Engineer: The target is the bacterial phosphocarrier protein HPr: MYEKTTKIINPTGLHARPASDFVKAAGKYKSEITVSNLESGVSCSAKSIIMILTLGLANGNRVKISAEGEDERKAVEGLVALIDSGIGE

The starting antibody Fv, numbered sequentially along each chain, is: VH: EVQLVQSGAEVKKPGASVKVSCKASGYTSISMEIHWVRQAPGQGLEWIGGILLFAGLAFYRRKFQGRVTMTADTSTSTVYMELSSLRSEDTAVYYCAREDVYEIFRLEYWGQGTLVTVSS VL: DVQVTQSPSSLSASVGDRVTITCRSSQSLEPIPFFNEVSWYLHKPGKAPQLLIYENSNRASGVPDRFSGSGSGTDFTLTISSLQPEDFATYYCQQSYLSIETFGQGTKVEIK

The predicted pose of the binder on its target:
């Protein structure tokens, strides 16, 4: 298992467009990937668009990306880099 | 098998609006996205935007922001694209195409196209 | 804002010829390599576009093996190893960048 924490920088949070891109990216990895909203304590699969949309990741929220599988480091590093890029602006 | 069936051709005057429908039939999924792409005469393909059908969540190319609205009727698996303040350069064939959130970069299923003609 | 440029914009060829079309993105998407992929479409007048290649090199279902794709970074190539009569069409590359879908301007392949 590998995990890292980062922060949501999107002004309106991880809303529809950035959330869709995030889930698309997560789906490219073979590992099981969990996203945790560290402000609410709620977690979900990174590969479920409905669950990600309901997670309520707002601007400034700390988010933990956890992965278990053959590409777990690649998955976490890639998804954290995607979040840090400001997904969809 | 998935099919996308669009509404028929439209003729509009400048300044009017047009609303084109796209009905998905066959296998559908909660993660389905419908994208809209147009081709004006003598031009290439141009992406307009898309919508995550069952969530009703739309996203638009910046060029069309403020003139385009995409909505969905989840009970009929139908997406609507409305383009307002029409100009002659909006004359084009408008296509809907399906992408799945889990099968990205893959517009495999396309509608038959809807000709929209904007003339004075 | 990613721009995608195809080369050439048109070409004339005969049945049996090897045809190569290139697609160049204005921006490399490293370190986000999975958004650094292109798809290729075939388009004939009066018909909907047809997916040929996705994720740089994967043929879509039912696409003949004379179609192949390659490339990475900013440079991508579609190759038709032996052109057939049904292959005379306009070809488009498409790249996604952070929810923005961008098509190249197209390459028209005409009969010589």
């Amino acid at each position: 298992m590998y995990e890292k924490t980062t922060k949501i920088i999107n002004p309106t949070g991880l809303h529809a467009r950035p959330a869709s891109d995030f889930v698309k990216a997560a789906g490219k990895y073979k590992s099981e990937i969990t996203v945790s909203n560290l402000e609410s304590g709620v977690s979900c699969s990174a590969k479920s668009i409905i669950m990600i949309l309901t997670l309520g990741l707002a601007n400034g929220n700390r988010v933990k990306i956890s992965a278990e599988g053959e590409d777990e480091r690649k998955a976490v590093e890639g998804l954290v880099a995607l979040i840090d890029s400001g997904i969809g602006e | 098998e998935v099919q996308l069936v669009q509404s028929g051709a439209e003729v509009k005057k400048p300044g009017a609006s047009v609303k084109v429908s796209c009905k998905a039939s066959g296998y559908t999924s909660i993660s389905m996205e419908i994208h809209w792409v147009r081709q004006a005469p003598g031009q290439g393909l141009e992406w307009i935007g898309g919508i995550l059908l069952f969530a009703g969540l739309a996203f638009y190319r910046r060029k069309f922001q403020g003139r385009v609205t995409m909505t969905a009727d989840t009970s009929t698996s139908t997406v609507y694209m409305e383009l307002s303040s029409l100009r002659s350069e909006d004359t084009a064939v408008y296509y809907c195409a399906r992408e799945d959130v889990y099968e990205i970069f893959r517009l495999e299923y396309w509608g038959q196209g809807t000709l929209v003609t904007v003339s004075s | 804002d990613v721009q995608v440029t195809q080369s050439p914009s048109s070409l004339s060829a005969s049945v049996g010829d090897r045809v190569t079309i290139t697609c160049r993105s204005s921006q490399s998407l490293e370190p986000i390599p999975f958004f650094n992929e292109v798809s290729w479409y075939l388009h004939k007048p009066g018909k909907a576009p047809q997916l040929l290649i996705y994720e740089n090199s994967n043929r879509a279902s039912g696409v003949p093996d004379r179609f192949s794709g390659s490339g990475s970074g900013t440079d991508f190539t579609l190759t038709i190893s032996s052109l057939q009569p049904e292959d005379f069409a306009t070809y488009y590359c498409q790249q996604s960048y952070l929810s923005i879908e961008t098509f190249g301007q197209g390459t028209k392949v005409e009969i010589k």

Analyst: Every structure and outcome here comes from computed predictions, not from measurement.

Engineer: What is the net effect on binding of heavy E33D + light L98K?

Analyst: A predicted net loss, so the starting design remains the current lead. Heavy E33 hydrogen-bonds to target S20 and forms a salt bridge with target K24, while light L98 only grazes the target. The shorter aspartate may fall short of those partners, but the variant cannot be placed reliably, and neither mutation is isolated.

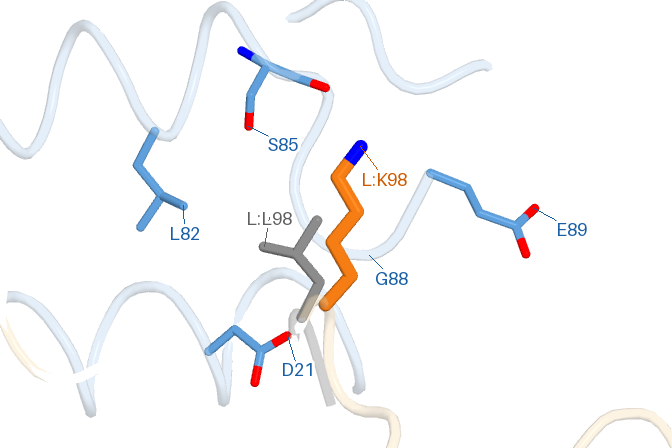
Light L98K is overlaid on the earlier pose near target D21, L82 and G88, with the old side chain gray, the new one orange and target residues blue. Only one of the repeated predictions is pictured each time, with dashes for its possible hydrogen bonds; only those that persist from model to model count as bonds in the text.

Engineer: Would you expect heavy I30D + V101I + F105Y to destabilise the complex?

Analyst: No, predicted stability stays about the same, and the mutations are not kept. Heavy position 30 rests against target I50 with either side chain. Heavy I101 keeps the valine's contacts with target V23 and K24 and adds I49, while neither ring at heavy 105 engages steadily. The extra nonpolar contact brings no net benefit in this combination.

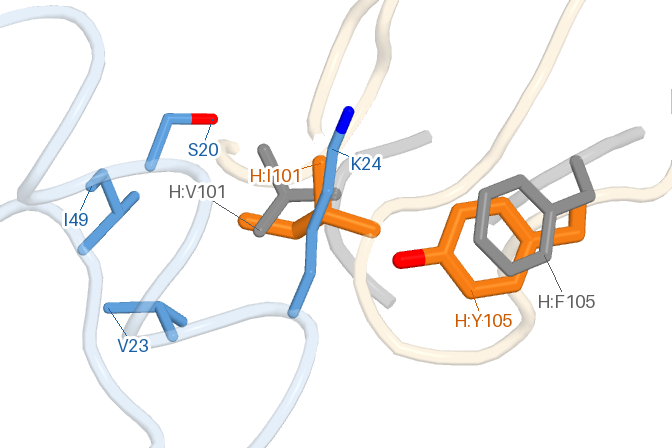
Heavy V101I + F105Y is shown with target S20, V23, K24 and I49.

Engineer: Is binding worse or better with light S99W?

Analyst: Far worse in the prediction, so serine stays. Light S99 sits against target R17 and hydrogen-bonds to target D21 through both backbone and side chain. Tryptophan removes the hydroxyl and probably crowds this polar spot, although the variant has no dependable pose to confirm that.

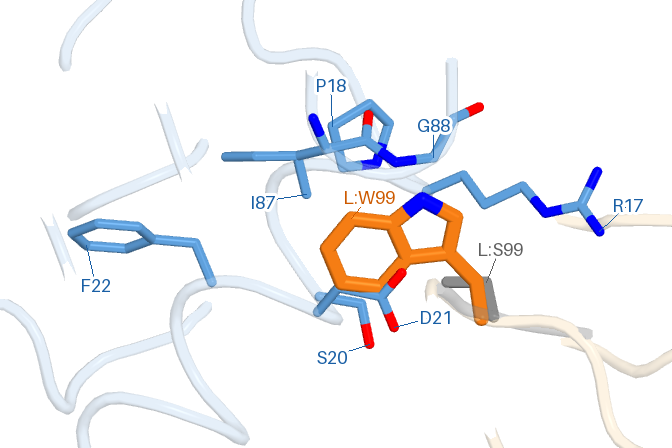
Light S99W is overlaid on the earlier pose among target R17, S20, D21 and I87.

Engineer: Is heavy Y102L + light N58K a gain or a loss for binding?

Analyst: A predicted loss, and both are dropped. Heavy Y102 lies against target V23 and K47 and hydrogen-bonds to the K47 backbone, whereas light N58 has no stable partner. Losing the tyrosine's contacts is a plausible cause, but the mutations come together and the new binding geometry is uncertain.

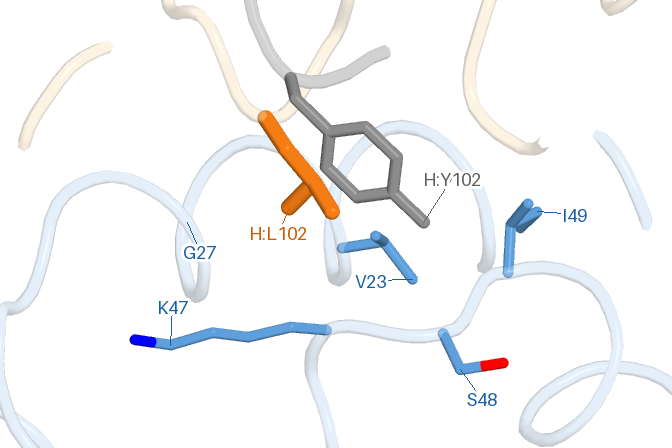
Heavy Y102L is shown with target V23, K47, S48 and I49.

Engineer: Does light I32T strengthen the binder's hold on the target?

Analyst: No, modelled binding gets weaker, so isoleucine stays. Light I32 makes a hydrophobic contact with target L82. The smaller, more polar threonine probably suits that leucine less well, though its own contacts cannot be assigned with confidence.

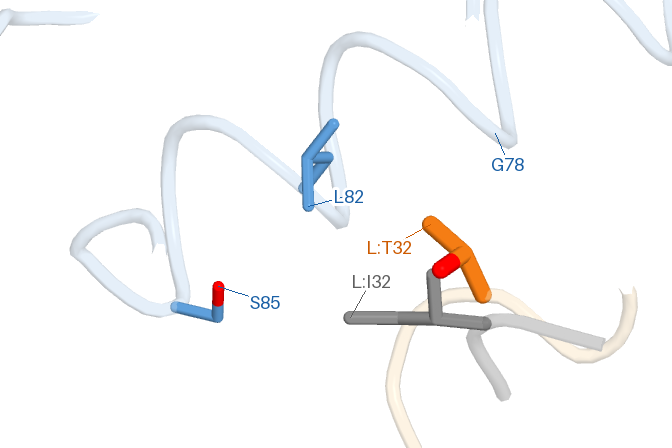
Light I32T is shown with target G78, L82 and S85.

Engineer: Is the heavy I104G + F105Y variant a stronger binder?

Analyst: Yes, it is predicted to be stronger and becomes the current lead. Heavy I104 lies against target K24 and K28, while glycine only brushes K24. Heavy Y105, unlike the phenylalanine, hydrogen-bonds to target D21 and leans on K24. Heavy Y102 also moves its packing and backbone hydrogen bond from target K47 to I49. Since heavy Y105 makes no steady contact in the second step, with I104 beside it, glycine may provide the room or flexibility it needs.

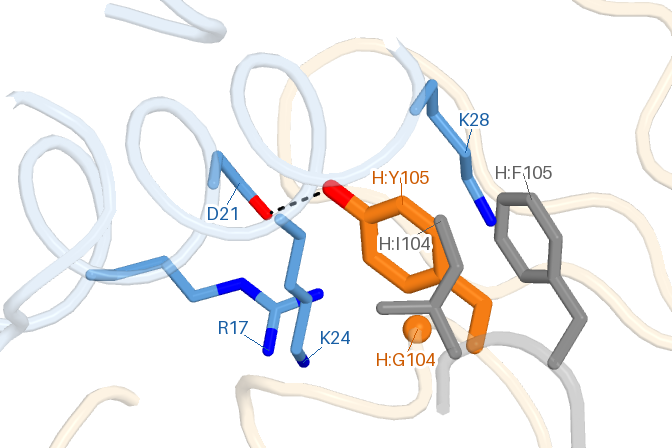
Heavy I104G + F105Y is shown with target R17, D21, K24 and K28.

Engineer: What is the net effect of heavy Y102L alone on the current lead?

Analyst: A net loss in computed binding, so it is discarded. The tyrosine contacts target V23, S48 and I49 and hydrogen-bonds to the I49 backbone. Leucine touches only target K47, apparently a poor exchange in this design.

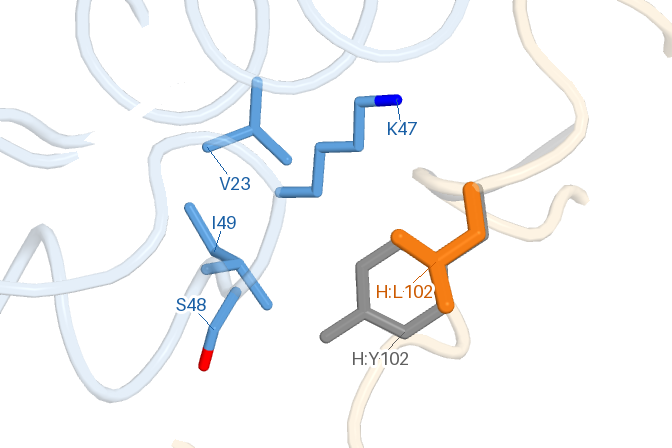
Heavy Y102L is shown beside target V23, K47, S48 and I49.

Engineer: Would you expect light E101D to destabilise the complex?

Analyst: No, the complex is predicted to be stabilised, and the mutation is carried forward. Light E101 just skims target R17, and the aspartate has no steady target contact at this step. It keeps the negative charge on a shorter side chain, but the contacts do not explain the gain.

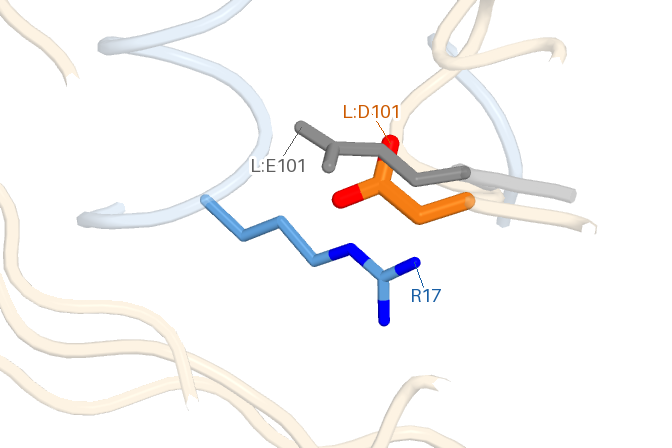
Light E101D is shown with target R17.

Engineer: Is binding worse or better with heavy F59I + light F35V + light L98Y?

Analyst: Much worse, as modelled, so the current lead stands. Heavy position 59 still meets target R17, but without an aromatic face for the arginine. Shrinking light F35 to valine loses its contact with target K28. Light L98 rests on target I87, whereas tyrosine only grazes D21, I87 and G88. Looser packing may be responsible, though no single mutation can be blamed.

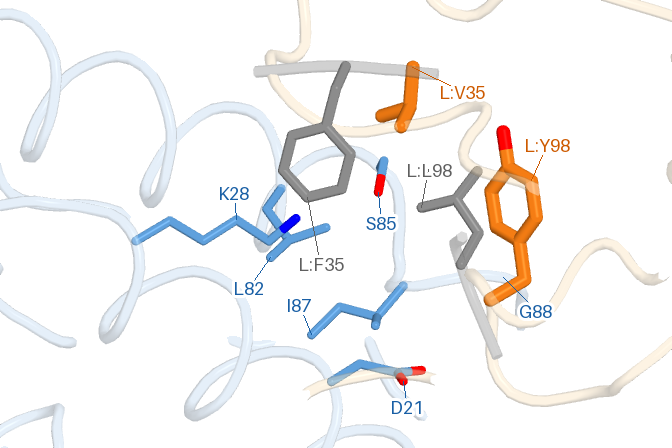
Light L98Y + F35V is shown with target D21, K28, I87 and G88.

Engineer: Is heavy Y102K + Y105F a gain or a loss?

Analyst: A large predicted loss, and the pair is rejected. Heavy K102 gives up the tyrosine's contacts with target V23, S48 and I49 and scarcely reaches K47. Heavy F105 still lies against target K24 but lacks the hydroxyl that bonds to D21. Each position loses a hydrogen bond, and this step cannot separate their costs.

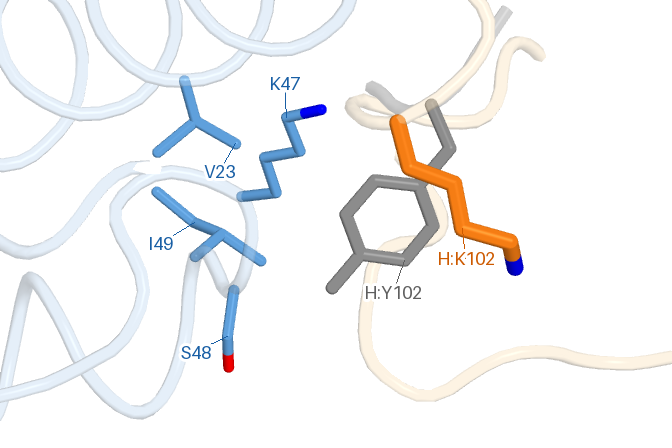
Heavy Y102K is shown with target V23, K47, S48 and I49.

Engineer: Does heavy F59E + light Y97F strengthen the hold on the target?

Analyst: No, predicted binding weakens, and neither is kept. Heavy E59 touches target R17 as the phenylalanine does, but forms no salt bridge and sits close to the negative target E89. Light F97 gains a contact with target L82 that the tyrosine lacks. Charge repulsion or loss of the ring at heavy 59 may outweigh that addition.

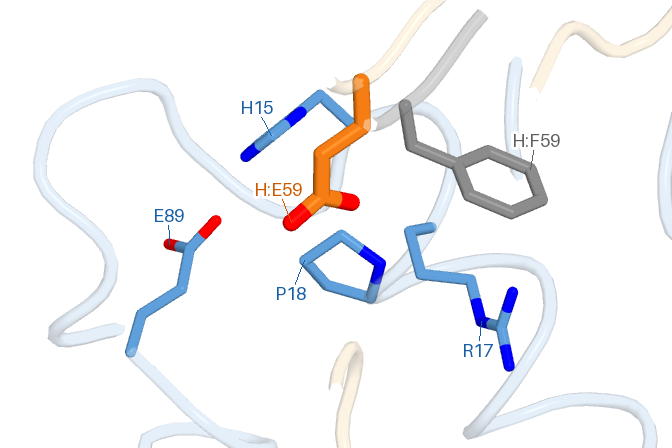
Heavy F59E is shown with target H15, R17, P18 and E89.

Engineer: Is the variant with only heavy I30D added a stronger binder?

Analyst: Yes, it is computed to be stronger and becomes the current lead. Both side chains rest against target I50, so the contacts offer no explanation. The same mutation is part of the neutral second step, which suggests that its effect depends on the surrounding sequence.

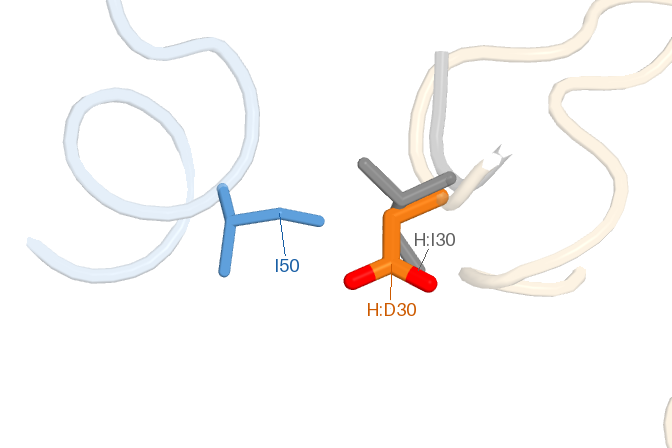
Heavy I30D is shown with target I50.

Engineer: What is the net effect on binding of heavy G104Y?

Analyst: A large net loss in the prediction, so glycine stays. Where glycine only brushes target K24, tyrosine contacts K24, G27 and K28 and hydrogen-bonds to the G27 backbone. Heavy V101 and light L98 gain contacts too. However, heavy Y105 loses both its bond to target D21 and its packing against K24. The bulky ring seems to displace a neighbour whose contacts matter more.

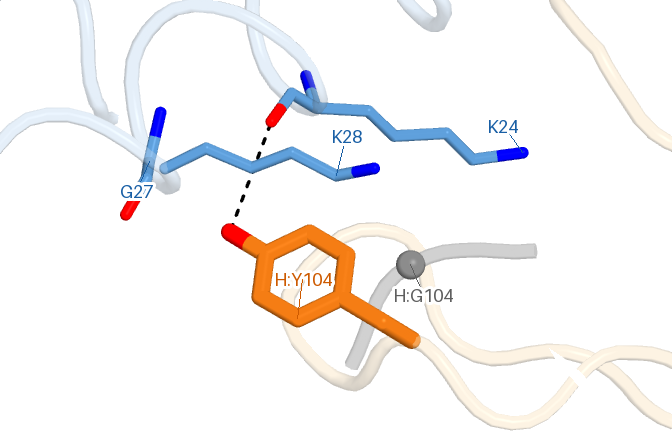
Heavy G104Y is shown with target K24, G27 and K28.

Engineer: Would you expect light E37P to destabilise the complex?

Analyst: No, the modelled complex is stabilised, and proline joins the current lead. The glutamate's salt bridge with target K28 disappears, and proline has no steady partner. Elsewhere, heavy L52 gains contact with target A16, and light I32 with target G78. Proline restricts the backbone, so it may favor a loop shape that seats the binder better.

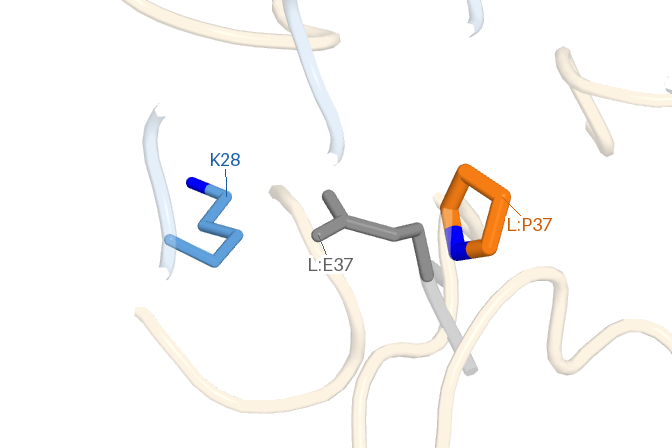
Light E37P is shown with target K28.

Engineer: Is binding worse or better with heavy V101F + G104Q?

Analyst: Far worse by prediction, so both are dropped. Heavy F101 keeps the valine's contacts with target V23, K24 and I49 and adds S20, while heavy Q104 only skims target K24 and K28. Meanwhile, heavy E33 loses its hydrogen bond to target S20, and heavy L52 loses target A16 and I49. The larger ring may push these neighbours aside, though losing the glycine could also contribute.

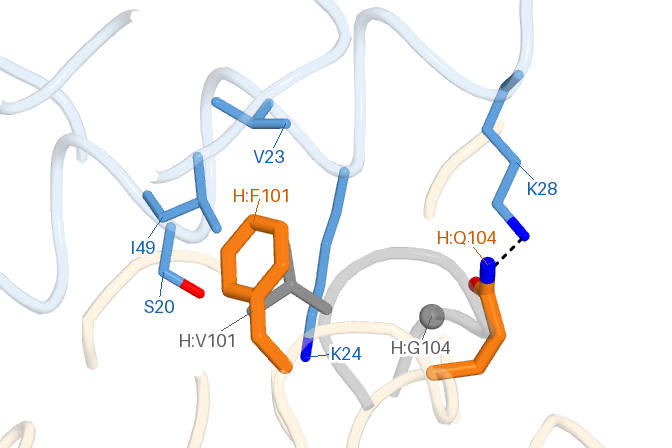
Heavy V101F + G104Q is shown with target S20, V23, K24, K28 and I49.

Engineer: Is heavy Y102K + light F34G + light I100V a gain or a loss?

Analyst: A predicted gain, and all three are carried forward. Heavy K102 loses the tyrosine's packing and its bond to the target I49 backbone. Light position 34 has no steady contact before or after, and light V100 just reaches target R17. Heavy L57 newly meets target H15, and light L98 meets target G88, so a shift in seating may compensate. No mutation can take sole credit, but heavy Y102 is evidently dispensable here. That hints that heavy Y105F contributes to the earlier loss alongside Y102K, although the backgrounds differ.

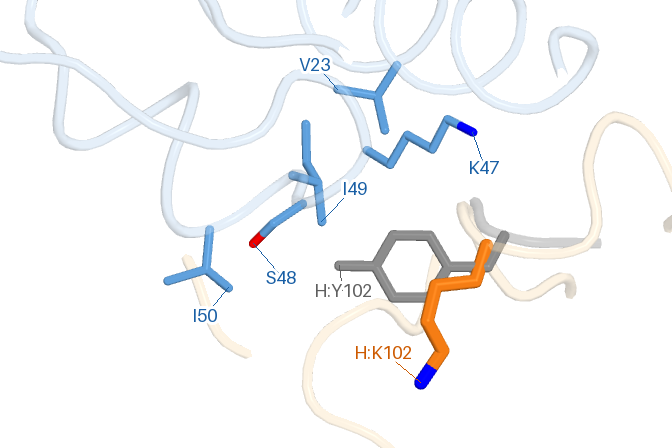
Heavy Y102K is shown with target V23, K47, S48, I49 and I50.

Engineer: Does heavy L57I strengthen the hold on the target?

Analyst: No, predicted binding stays roughly where it is, and leucine remains. Isoleucine keeps the contacts with target H15 and L53 and adds A16, but heavy L52 loses its own contact with that alanine. This looks like an even trade between similar hydrophobic side chains.

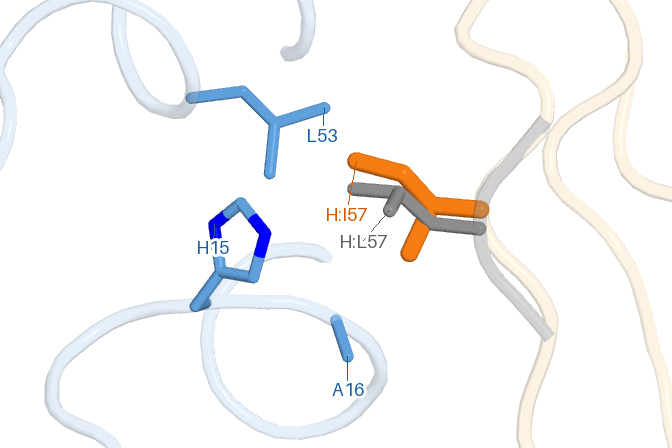
Heavy L57I is shown with target H15, A16 and L53.

Engineer: Which design is best overall?

Analyst: The one carrying heavy I30D + Y102K + I104G + F105Y and light F34G + E37P + I100V + E101D. It is predicted to bind far better than the starting design, with a confidently modelled interface.

Its sequence is: VH: EVQLVQSGAEVKKPGASVKVSCKASGYTSDSMEIHWVRQAPGQGLEWIGGILLFAGLAFYRRKFQGRVTMTADTSTSTVYMELSSLRSEDTAVYYCAREDVKEGYRLEYWGQGTLVTVSS VL: DVQVTQSPSSLSASVGDRVTITCRSSQSLEPIPGFNPVSWYLHKPGKAPQLLIYENSNRASGVPDRFSGSGSGTDFTLTISSLQPEDFATYYCQQSYLSVDTFGQGTKVEIK

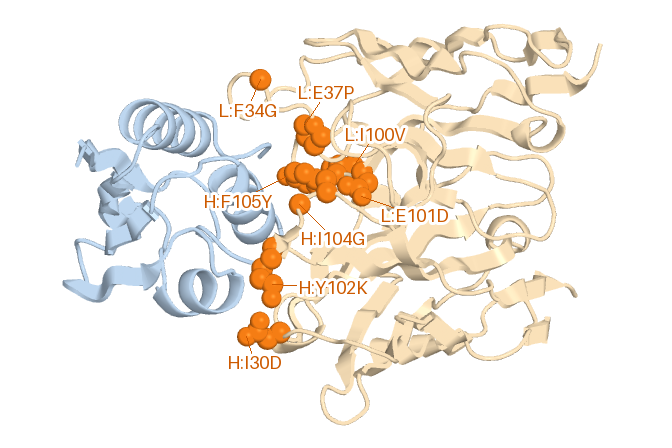
The whole final complex is shown with the target pale blue, the binder pale orange and side chains that differ from the start as orange spheres.

Engineer: What does this target want from a binder?

Analyst: The predictions favor well-placed acidic partners for its basic residues. In the final design, heavy E33 and E99 pair with target K24, light E55 with target K28, and light D101 with target R17. Hydrogen bonds run from heavy E33 to target S20, heavy Y105 to target D21, and the light S96 backbone to target R17. Tyrosine at heavy 105 fares best with glycine at 104. Small, polar serine is favored over tryptophan at light 99, where it ends up bonding to the target I87 backbone.

Around these, the predictions favor medium-sized hydrophobic side chains: heavy V101 against target V23, K24 and I49, heavy L52 against target A16 and I49, heavy L57 against target H15 and L53, and light I32 in the patch around target A25, Y29 and L82. Aromatic rings remain at heavy 59, against target R17, and light 35, against target K28.

They disfavor bulk at heavy 104 and threonine at light 32. Combined mutations also caution against a large ring at heavy 101, a shorter acid at heavy 33 and a negative charge near target E89. Added contacts do not assure better predicted binding, particularly when they cost the hydrogen bonds to target S20 or D21.